Recognizing a helical protein surface means fitting side chains against short apolar patches while satisfying the charged and polar groups between them. An HTH MarR-type domain-containing protein from the Terrabacteria group poses this problem to a nanobody. All structures and binding outcomes described here are computed rather than measured.

Target sequence: MADGELPALLALTFRAVMDGIHEQLAAEGFADVRPAHGFTFQFLSHRPDGVTAVELGEHLGVTKQAAVQLTDELEKRGYVQRRPHPVDRRSRLISLAPRGWACIERVVTLSRAAEAHWAELVGEDRLAQLSADLHTFVRDAASRRPVTLRPVW

Starting nanobody, numbered sequentially along its chain: EVQLVESGGGVVQPGGSLRLSCAASGFTSSTDPMYWYRQAAGIERELIAAIDKDGSTYYVDSVKGRFTISRDNSENTMYLQMNSLRAEDTGLYYCATLIPASDISYEPYWGQGTLVTVSS

The predicted pose of the binder on its target:
Amino acid sequence: MADGELPALLALTFRAVMDGIHEQLAAEGFADVRPAHGFTFQFLSHRPDGVTAVELGEHLGVTKQAAVQLTDELEKRGYVQRRPHPVDRRSRLISLAPRGWACIERVVTLSRAAEAHWAELVGEDRLAQLSADLHTFVRDAASRRPVTLRPVW
Amino acid sequence: EVQLVESGGGVVQPGGSLRLSCAASGFTSSTDPMYWYRQAAGIERELIAAIDKDGSTYYVDSVKGRFTISRDNSENTMYLQMNSLRAEDTGLYYCATLIPASDISYEPYWGQGTLVTVSS
């Protein structure tokens, strides 16, 4: 029976998993990336032709100015790149640079290892069911407006 | 079915060169990033280079200036030109790619590896 502790457990679990992943990323030369950057990388990875700062801001739930500042930081670190918009010369397209793609691949591999460890703790069938239940909740939340999917840190 | 097959490994003396190839099938490579990894004995795989759909590249410091990654999208083939090889470059070299599976997940694909041995 849940006593209202699930949000805290989810946050603690996410932090524990991500801390382990980012410790390994830092050891591999990705020390200048934080978990919150992952949502930007994920969004850009599905839009390889690029997005505008306005579109990125809308996805992250932040202002255009905040999205531009984030983009400046990530570009300086080599994770994203910008190019002129082919039609609208007033705007720039933001996309992942190859270092950003390298970081995503490392996170994917490390995440799969973390899930394998989790399966050792609770069993593969139970972890699969948990994943299915989380997908169900996320699909319902997304059908009502994906305002709550942005990073919290 | 996505398949990656590496080739071009072999034995070479220090200072020598090798050209590795990675033939990809079962997917479109025009938008998918591609990667080279290497694994020395007793060590975990390490990323050494990445290339995106536009041919832009990333290298780790230990190979920068010596290795060149490239791709031919019309042949679904990626290459790694390795020059000025050193003993520490010895290892199994893998190509890899990452394909979106959903909005929040990816499916990684790996080749089986090609062995590079740098020895006198």
């Amino acid at each position: 029976m849940a006593d209202g502790e699930l949000p805290a457990l989810l946050a603690l679990t996410f932090r524990a998993v991500m801390d382990g992943i980012h410790e390994q990323l830092a050891a591999e030369g990705f020390a200048d990336v934080r978990p919150a950057h992952g949502f930007t990388f994920q969004f850009l990875s599905h839009r390889p032709d690029g997005v505008t700062a306005v579109e990125l801001g809308e996805h992250l739930g932040v202002t255009k100015q905040a999205a531009v500042q984030l983009t400046d930081e990530l570009e300086k670190r080599g994770y994203v790149q910008r190019r002129p918009h082919p039609v609208d010369r007033r705007s720039r397209l933001i996309s992942l640079a190859p270092r950003g793609w390298a970081c995503i691949e490392r996170v994917v591999t490390l995440s799969r290892a973390a899930e394998a460890h989790w399966a050792e703790l609770v069993g593969e069938d139970r972890l699969a069911q948990l994943s299915a239940d989380l997908h169900t909740f996320v699909r319902d939340a997304a059908s009502r407006r994906p305002v709550t999917l942005r990073p919290v840190w | 079915e996505v398949q990656l097959v590496e080739s071009g490994g072999g034995v070479v003396q220090p200072g020598g060169s090798l050209r590795l190839s990675c033939a990809a099938s079962g997917f479109t490579s025009s938008t998918d990033p591609m990667y080279w990894y290497r694994q020395a004995a007793g060590i975990e795989r390490e990323l050494i280079a990445a290339i995106d759909k536009d041919g832009s590249t990333y290298y780790v410091d230990s190979v920068k200036g010596r290795f060149t990654i490239s791709r031919d999208n019309s042949e679904n083939t990626m290459y790694l030109q390795m020059n000025s090889l050193r003993a520490e470059d010895t290892g199994l070299y893998y190509c890899a790619t990452l394909i979106p599976a959903s909005d929040i997940s990816y499916e990684p694909y790996w080749g089986q590896g090609t062995l590079v041995t740098v020895s006198s």

Initially, the binder's CDR1 lies against target P48, W101 and E105, its CDR2 gathers around target P98, and its CDR3 reaches from target Q42 and H46 to R112.

The first mutant carries Y35I in CDR1, replacing a tyrosine that rests on target W101 and E105 and hydrogen-bonds to the W101 backbone. The prediction is a large improvement on the start, making this the running best. I35 meets target A102, while in the framework Y37 bonds to the A102 backbone and E44 reaches target Q24 and A27. In this setting, the smaller side chain may let the framework settle closer.

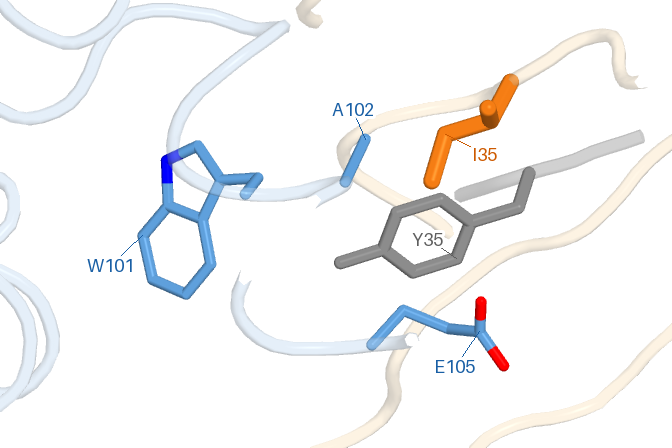
Y35I beside target W101, A102 and E105, with the old side chain gray, the new one orange and target residues blue. Dashes in these pictures mark polar contacts in a single prediction; only those that persist from model to model count as bonds in the text.

The next mutant combines I104L, Y106I and E107L in CDR3. Binder I104 touches target L149, Y106 lies against target S45 and W101 and bonds to the S45 backbone, and E107 forms a salt bridge with target R112. A loss in affinity is predicted, and the substitutions are dropped. All three replacements merely graze the target, suggesting that aliphatic groups compensate poorly for the lost ring and charge.

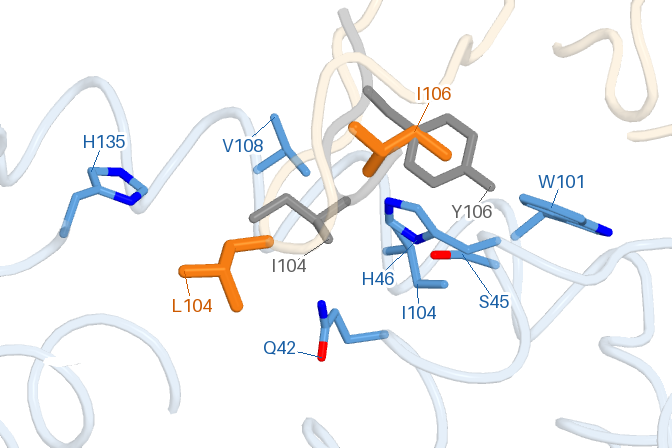
Y106I and I104L among target Q42, S45, H46 and W101.

A50Y enlarges a CDR2 alanine touching target P98, while Y106T removes the ring beside target S45 and W101. The pair is classed as strongly lowering predicted affinity and is set aside. No reliable pose emerges, so crowding at P98 and lost aromatic contact are only possible explanations.

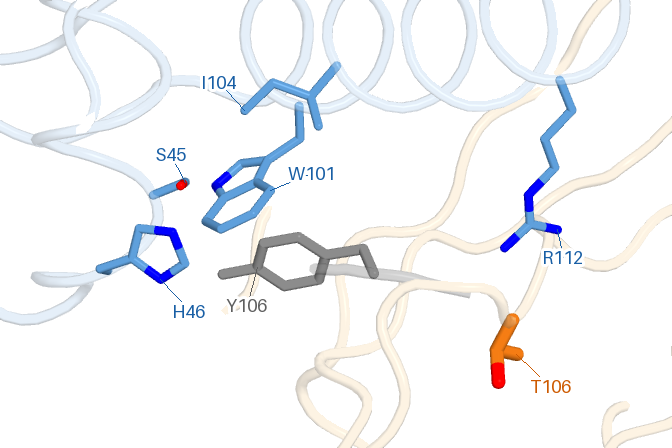
Y106T laid onto the earlier pose, near target S45, H46 and W101.

Y106R and E107Y replace the same tyrosine and the glutamate paired with target R112. Introduced together, they severely compromise modelled affinity and are not kept. Binder R106 preserves the bond to target S45 but not the contact with W101, and Y107 touches target R112 without pairing charges. That hydrogen bond alone is apparently insufficient.

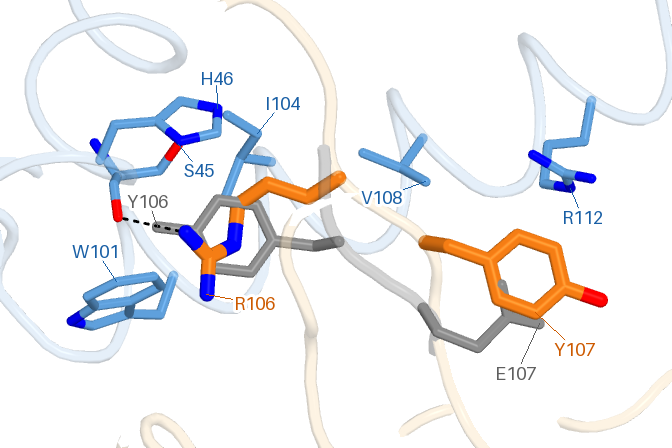
Y106R and E107Y near target S45, W101 and R112.

I51L and T57F alter CDR2 residues that only brush target P98, while P108R replaces a CDR3 proline resting on target E105 and V108. With these in place, the binder is expected to underperform the running best, which stands. R108 gains a salt bridge to target E105 and a hydrogen bond to T109, but also approaches target R112. Repulsion there may offset the gains, although the two CDR2 substitutions, still peripheral, could contribute.

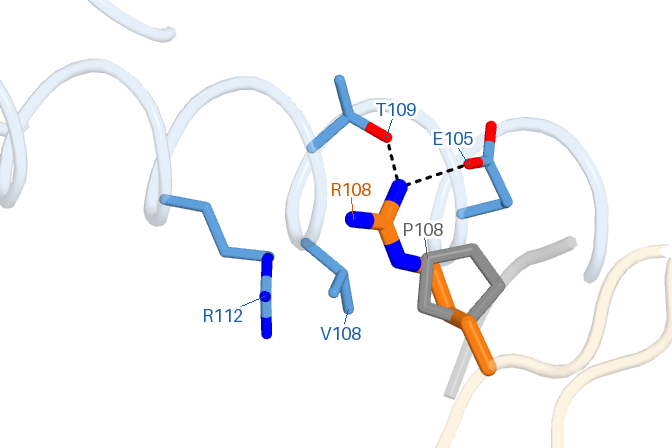
P108R among target E105, V108, T109 and R112.

Y58W replaces a CDR2 tyrosine that touches and hydrogen-bonds to target R99, and I104H replaces the binder isoleucine against target L149. For this pair, predicted binding is higher, and both are carried forward. W58 lies on R99 without the hydrogen bond, while H104 contacts target H46 and makes a backbone hydrogen bond there as binder D103 loses one. Either the broader ring or the rearranged CDR3 contact could be responsible.

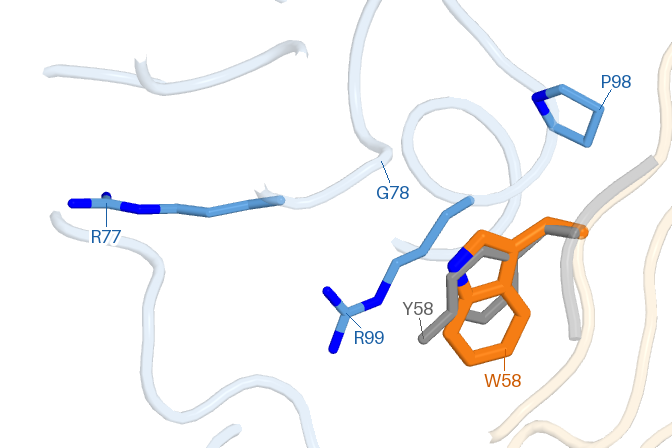
Y58W beside target P98 and R99.

H104I and P108S exchange the histidine on target H46 and the proline on target E105 and V108. The computed result is a regression from the running best, which is retained. S108 hydrogen-bonds to target R112, but binder I104 scarcely reaches target Q42 and H135. Here the new bond seems not to repay the lost packing.

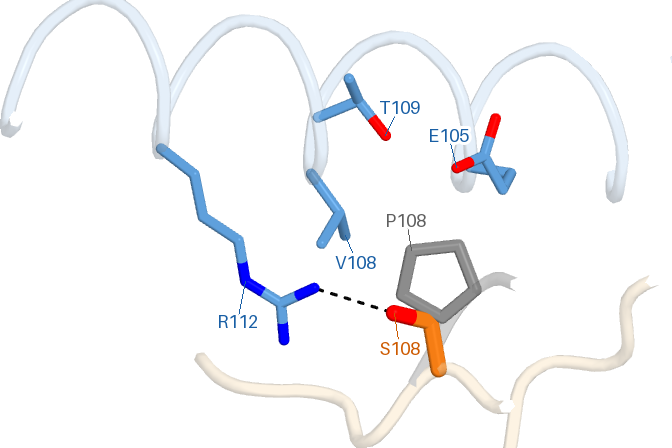
P108S near target E105, V108 and R112.

I99L and S105G change CDR3 residues with no persistent target contact, while Y106F removes the hydroxyl from the tyrosine bonded to target S45. The mutant shows a loss in predicted affinity and is discarded. F106 now lies against target I104, E105 and V108, L99 remains uninvolved, and G105 skims target H46. The hydroxyl may help position the ring, though glycine could also loosen the loop.

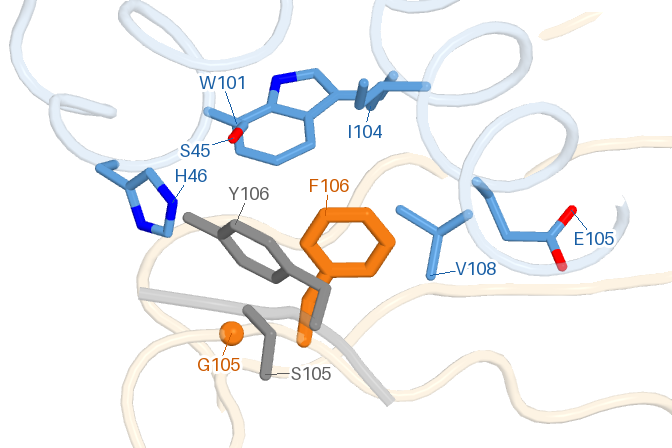
Y106F and S105G with target S45, H46, I104, E105 and V108.

P108S is next made alone, at the proline touching target E105 and V108. It is predicted to be affinity-lowering and is not adopted. The serine makes only glancing contact with V108 and no bond to target R112, so it appears to surrender packing for little return.

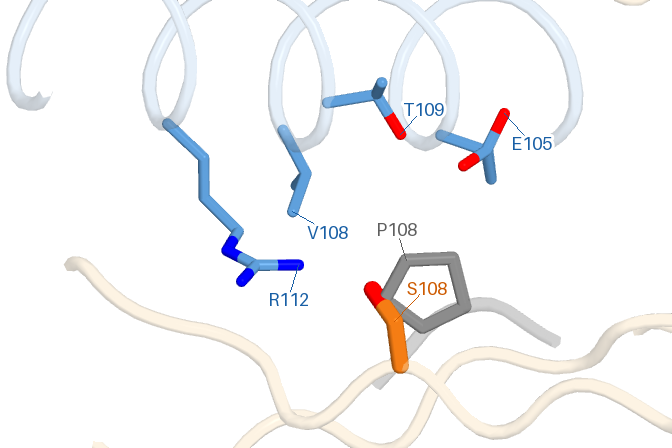
P108S beside target V108, with E105, T109 and R112.

I35P, S105V and Y106L replace the isoleucine on target A102, a serine without a steady partner, and the tyrosine on target S45 and W101. Together they leave computed affinity badly compromised, and the running best stays. The complex cannot be modelled with confidence. Proline may disturb its strand, and leucine lacks tyrosine's ring and hydroxyl, but neither effect is isolated.

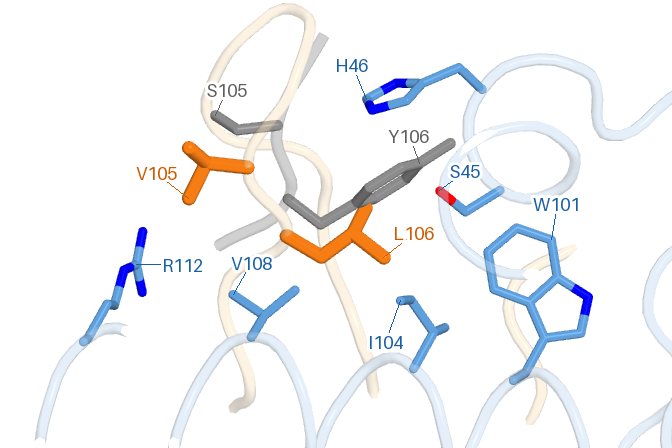
Y106L and S105V laid onto the earlier pose, near target S45, H46 and W101.

I35Y restores the original tyrosine where isoleucine touches target A102. With it in place, the binder is predicted to underperform the running best, so isoleucine remains. The pose shifts: Y35 contacts target P98 and A102 and bonds to the P98 backbone, while binder Y37 loses target E105 and P33 loses target W101. In this background, the larger ring seems to be accommodated at its neighbors' expense.

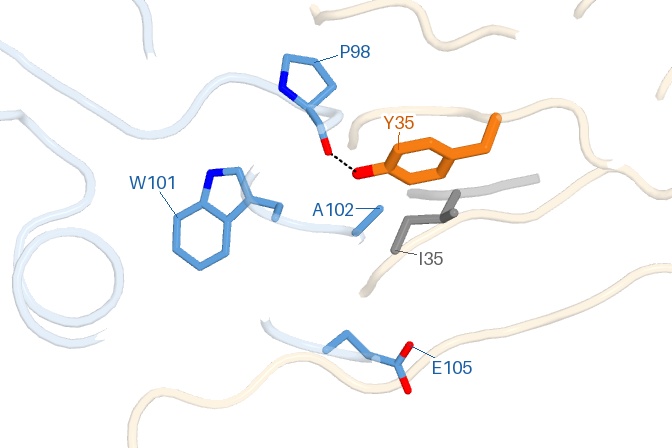
I35Y among target P98, W101, A102 and E105.

M34R changes a CDR1 residue without lasting target contact, and H104Y replaces the histidine on target H46. For this mutant, expected binding is lower, and neither substitution is kept. Y104 transfers its packing and backbone hydrogen bond to target Q42. Leaving H46 may be costly here, or arginine may disturb the nanobody's own packing.

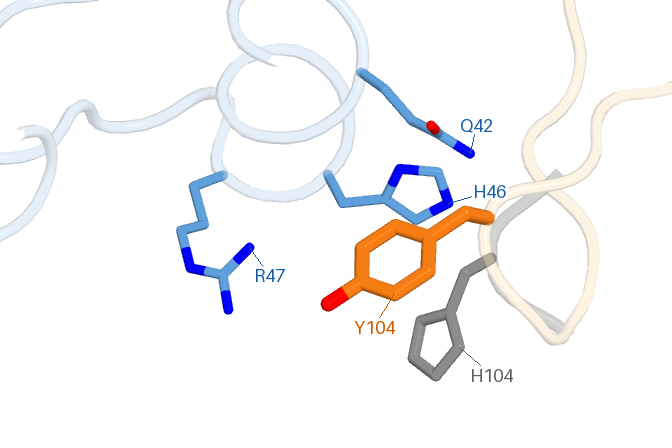
H104Y near target Q42, H46 and R47.

D52Y replaces a CDR2 aspartate that hydrogen-bonds to target Q81 and touches P98, while Y106R replaces the tyrosine on target S45 and W101. The prediction is a large regression from the running best, and both are rejected. With no dependable pose, contacts cannot apportion the loss.

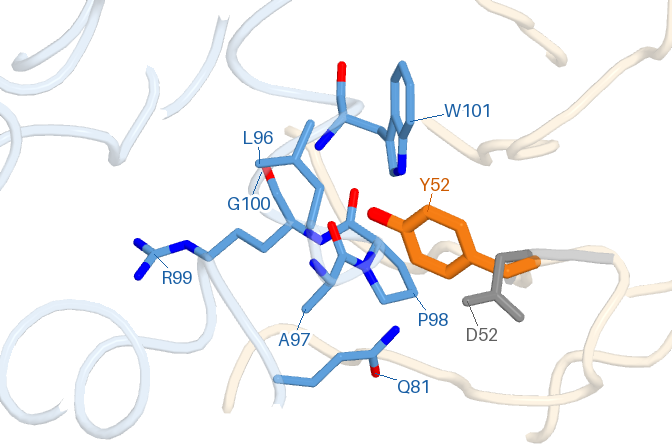
D52Y laid onto the earlier pose, near target Q81 and P98.

D52W alone replaces that aspartate beside target Q81 and P98. A large loss in affinity is computed, and aspartate stays. Again no trustworthy pose results, but this substitution is isolated, suggesting that the position lacks room for a large ring or needs its polar bond.

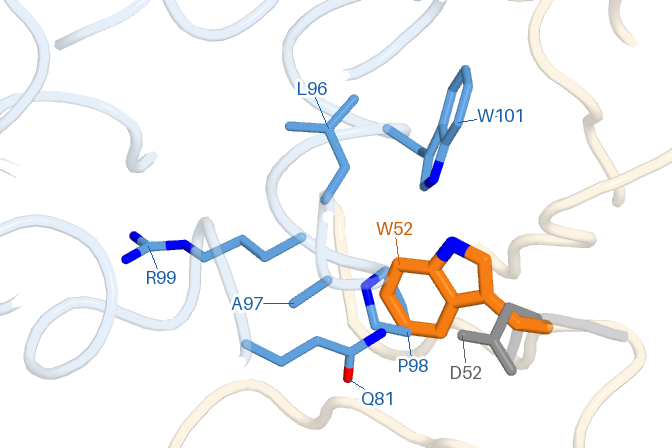
D52W laid onto the earlier pose, near target Q81, A97 and P98.

I35Y, H104I and P108S together replace the binder residues touching target A102, target H46, and target E105 and V108, respectively. The combination is predicted to be affinity-enhancing and becomes the running best. In a shifted pose, Y35 regains its original contacts with target W101 and E105, binder I104 meets target Q42, and S108 bonds to target R112. Binder Y37 and L47 also engage target R106, and W58 reaches target F30. Because I35Y and the other two substitutions lose ground as separate mutants, the benefit probably depends on a pose they support jointly.

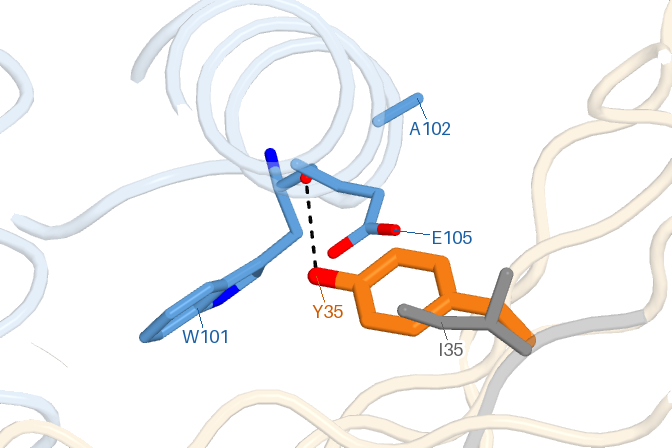
I35Y with the old binder laid onto the new pose, beside target W101, A102 and E105.

This mutant is the best overall. It differs from the start only by Y58W and P108S, yet its predicted binding is far better and its interface is confidently modelled.

Final sequence: EVQLVESGGGVVQPGGSLRLSCAASGFTSSTDPMYWYRQAAGIERELIAAIDKDGSTWYVDSVKGRFTISRDNSENTMYLQMNSLRAEDTGLYYCATLIPASDISYESYWGQGTLVTVSS

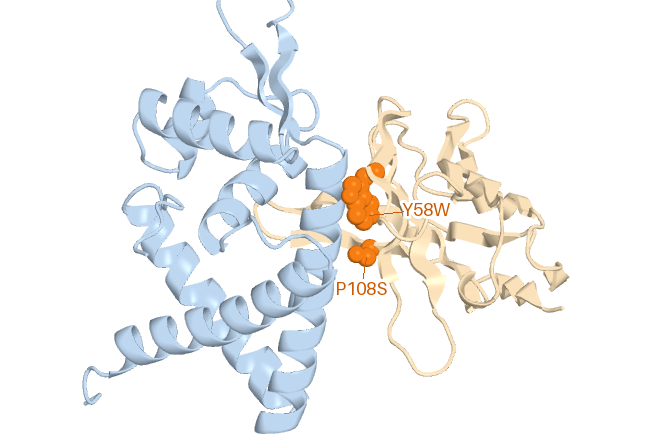
The final complex, with the target pale blue, the binder pale orange and side chains that differ from the start as orange spheres.

The predictions favor a binder that lays aromatic rings along the target's helices and secures them with polar bonds. Binder W58 covers target F30, P98, R99 and A102, while Y35 and Y37 hold target W101, E105 and R106, and K53 pairs with target D49. In CDR3, backbone hydrogen bonds engage target H46, and Y106 bonds to target S45 while resting on H46 and V108. Every mutant lacking that tyrosine fares worse, although each carries other substitutions.

The predictions disfavor a bulky ring at binder position 52 and, less certainly, bulk at 50, arginine at 108 or loss of the acid at 107. Binder positions 35, 104 and 108 are best chosen as a set: isoleucine, histidine and proline suit one modelled pose, whereas tyrosine, isoleucine and serine suit the one predicted to bind best.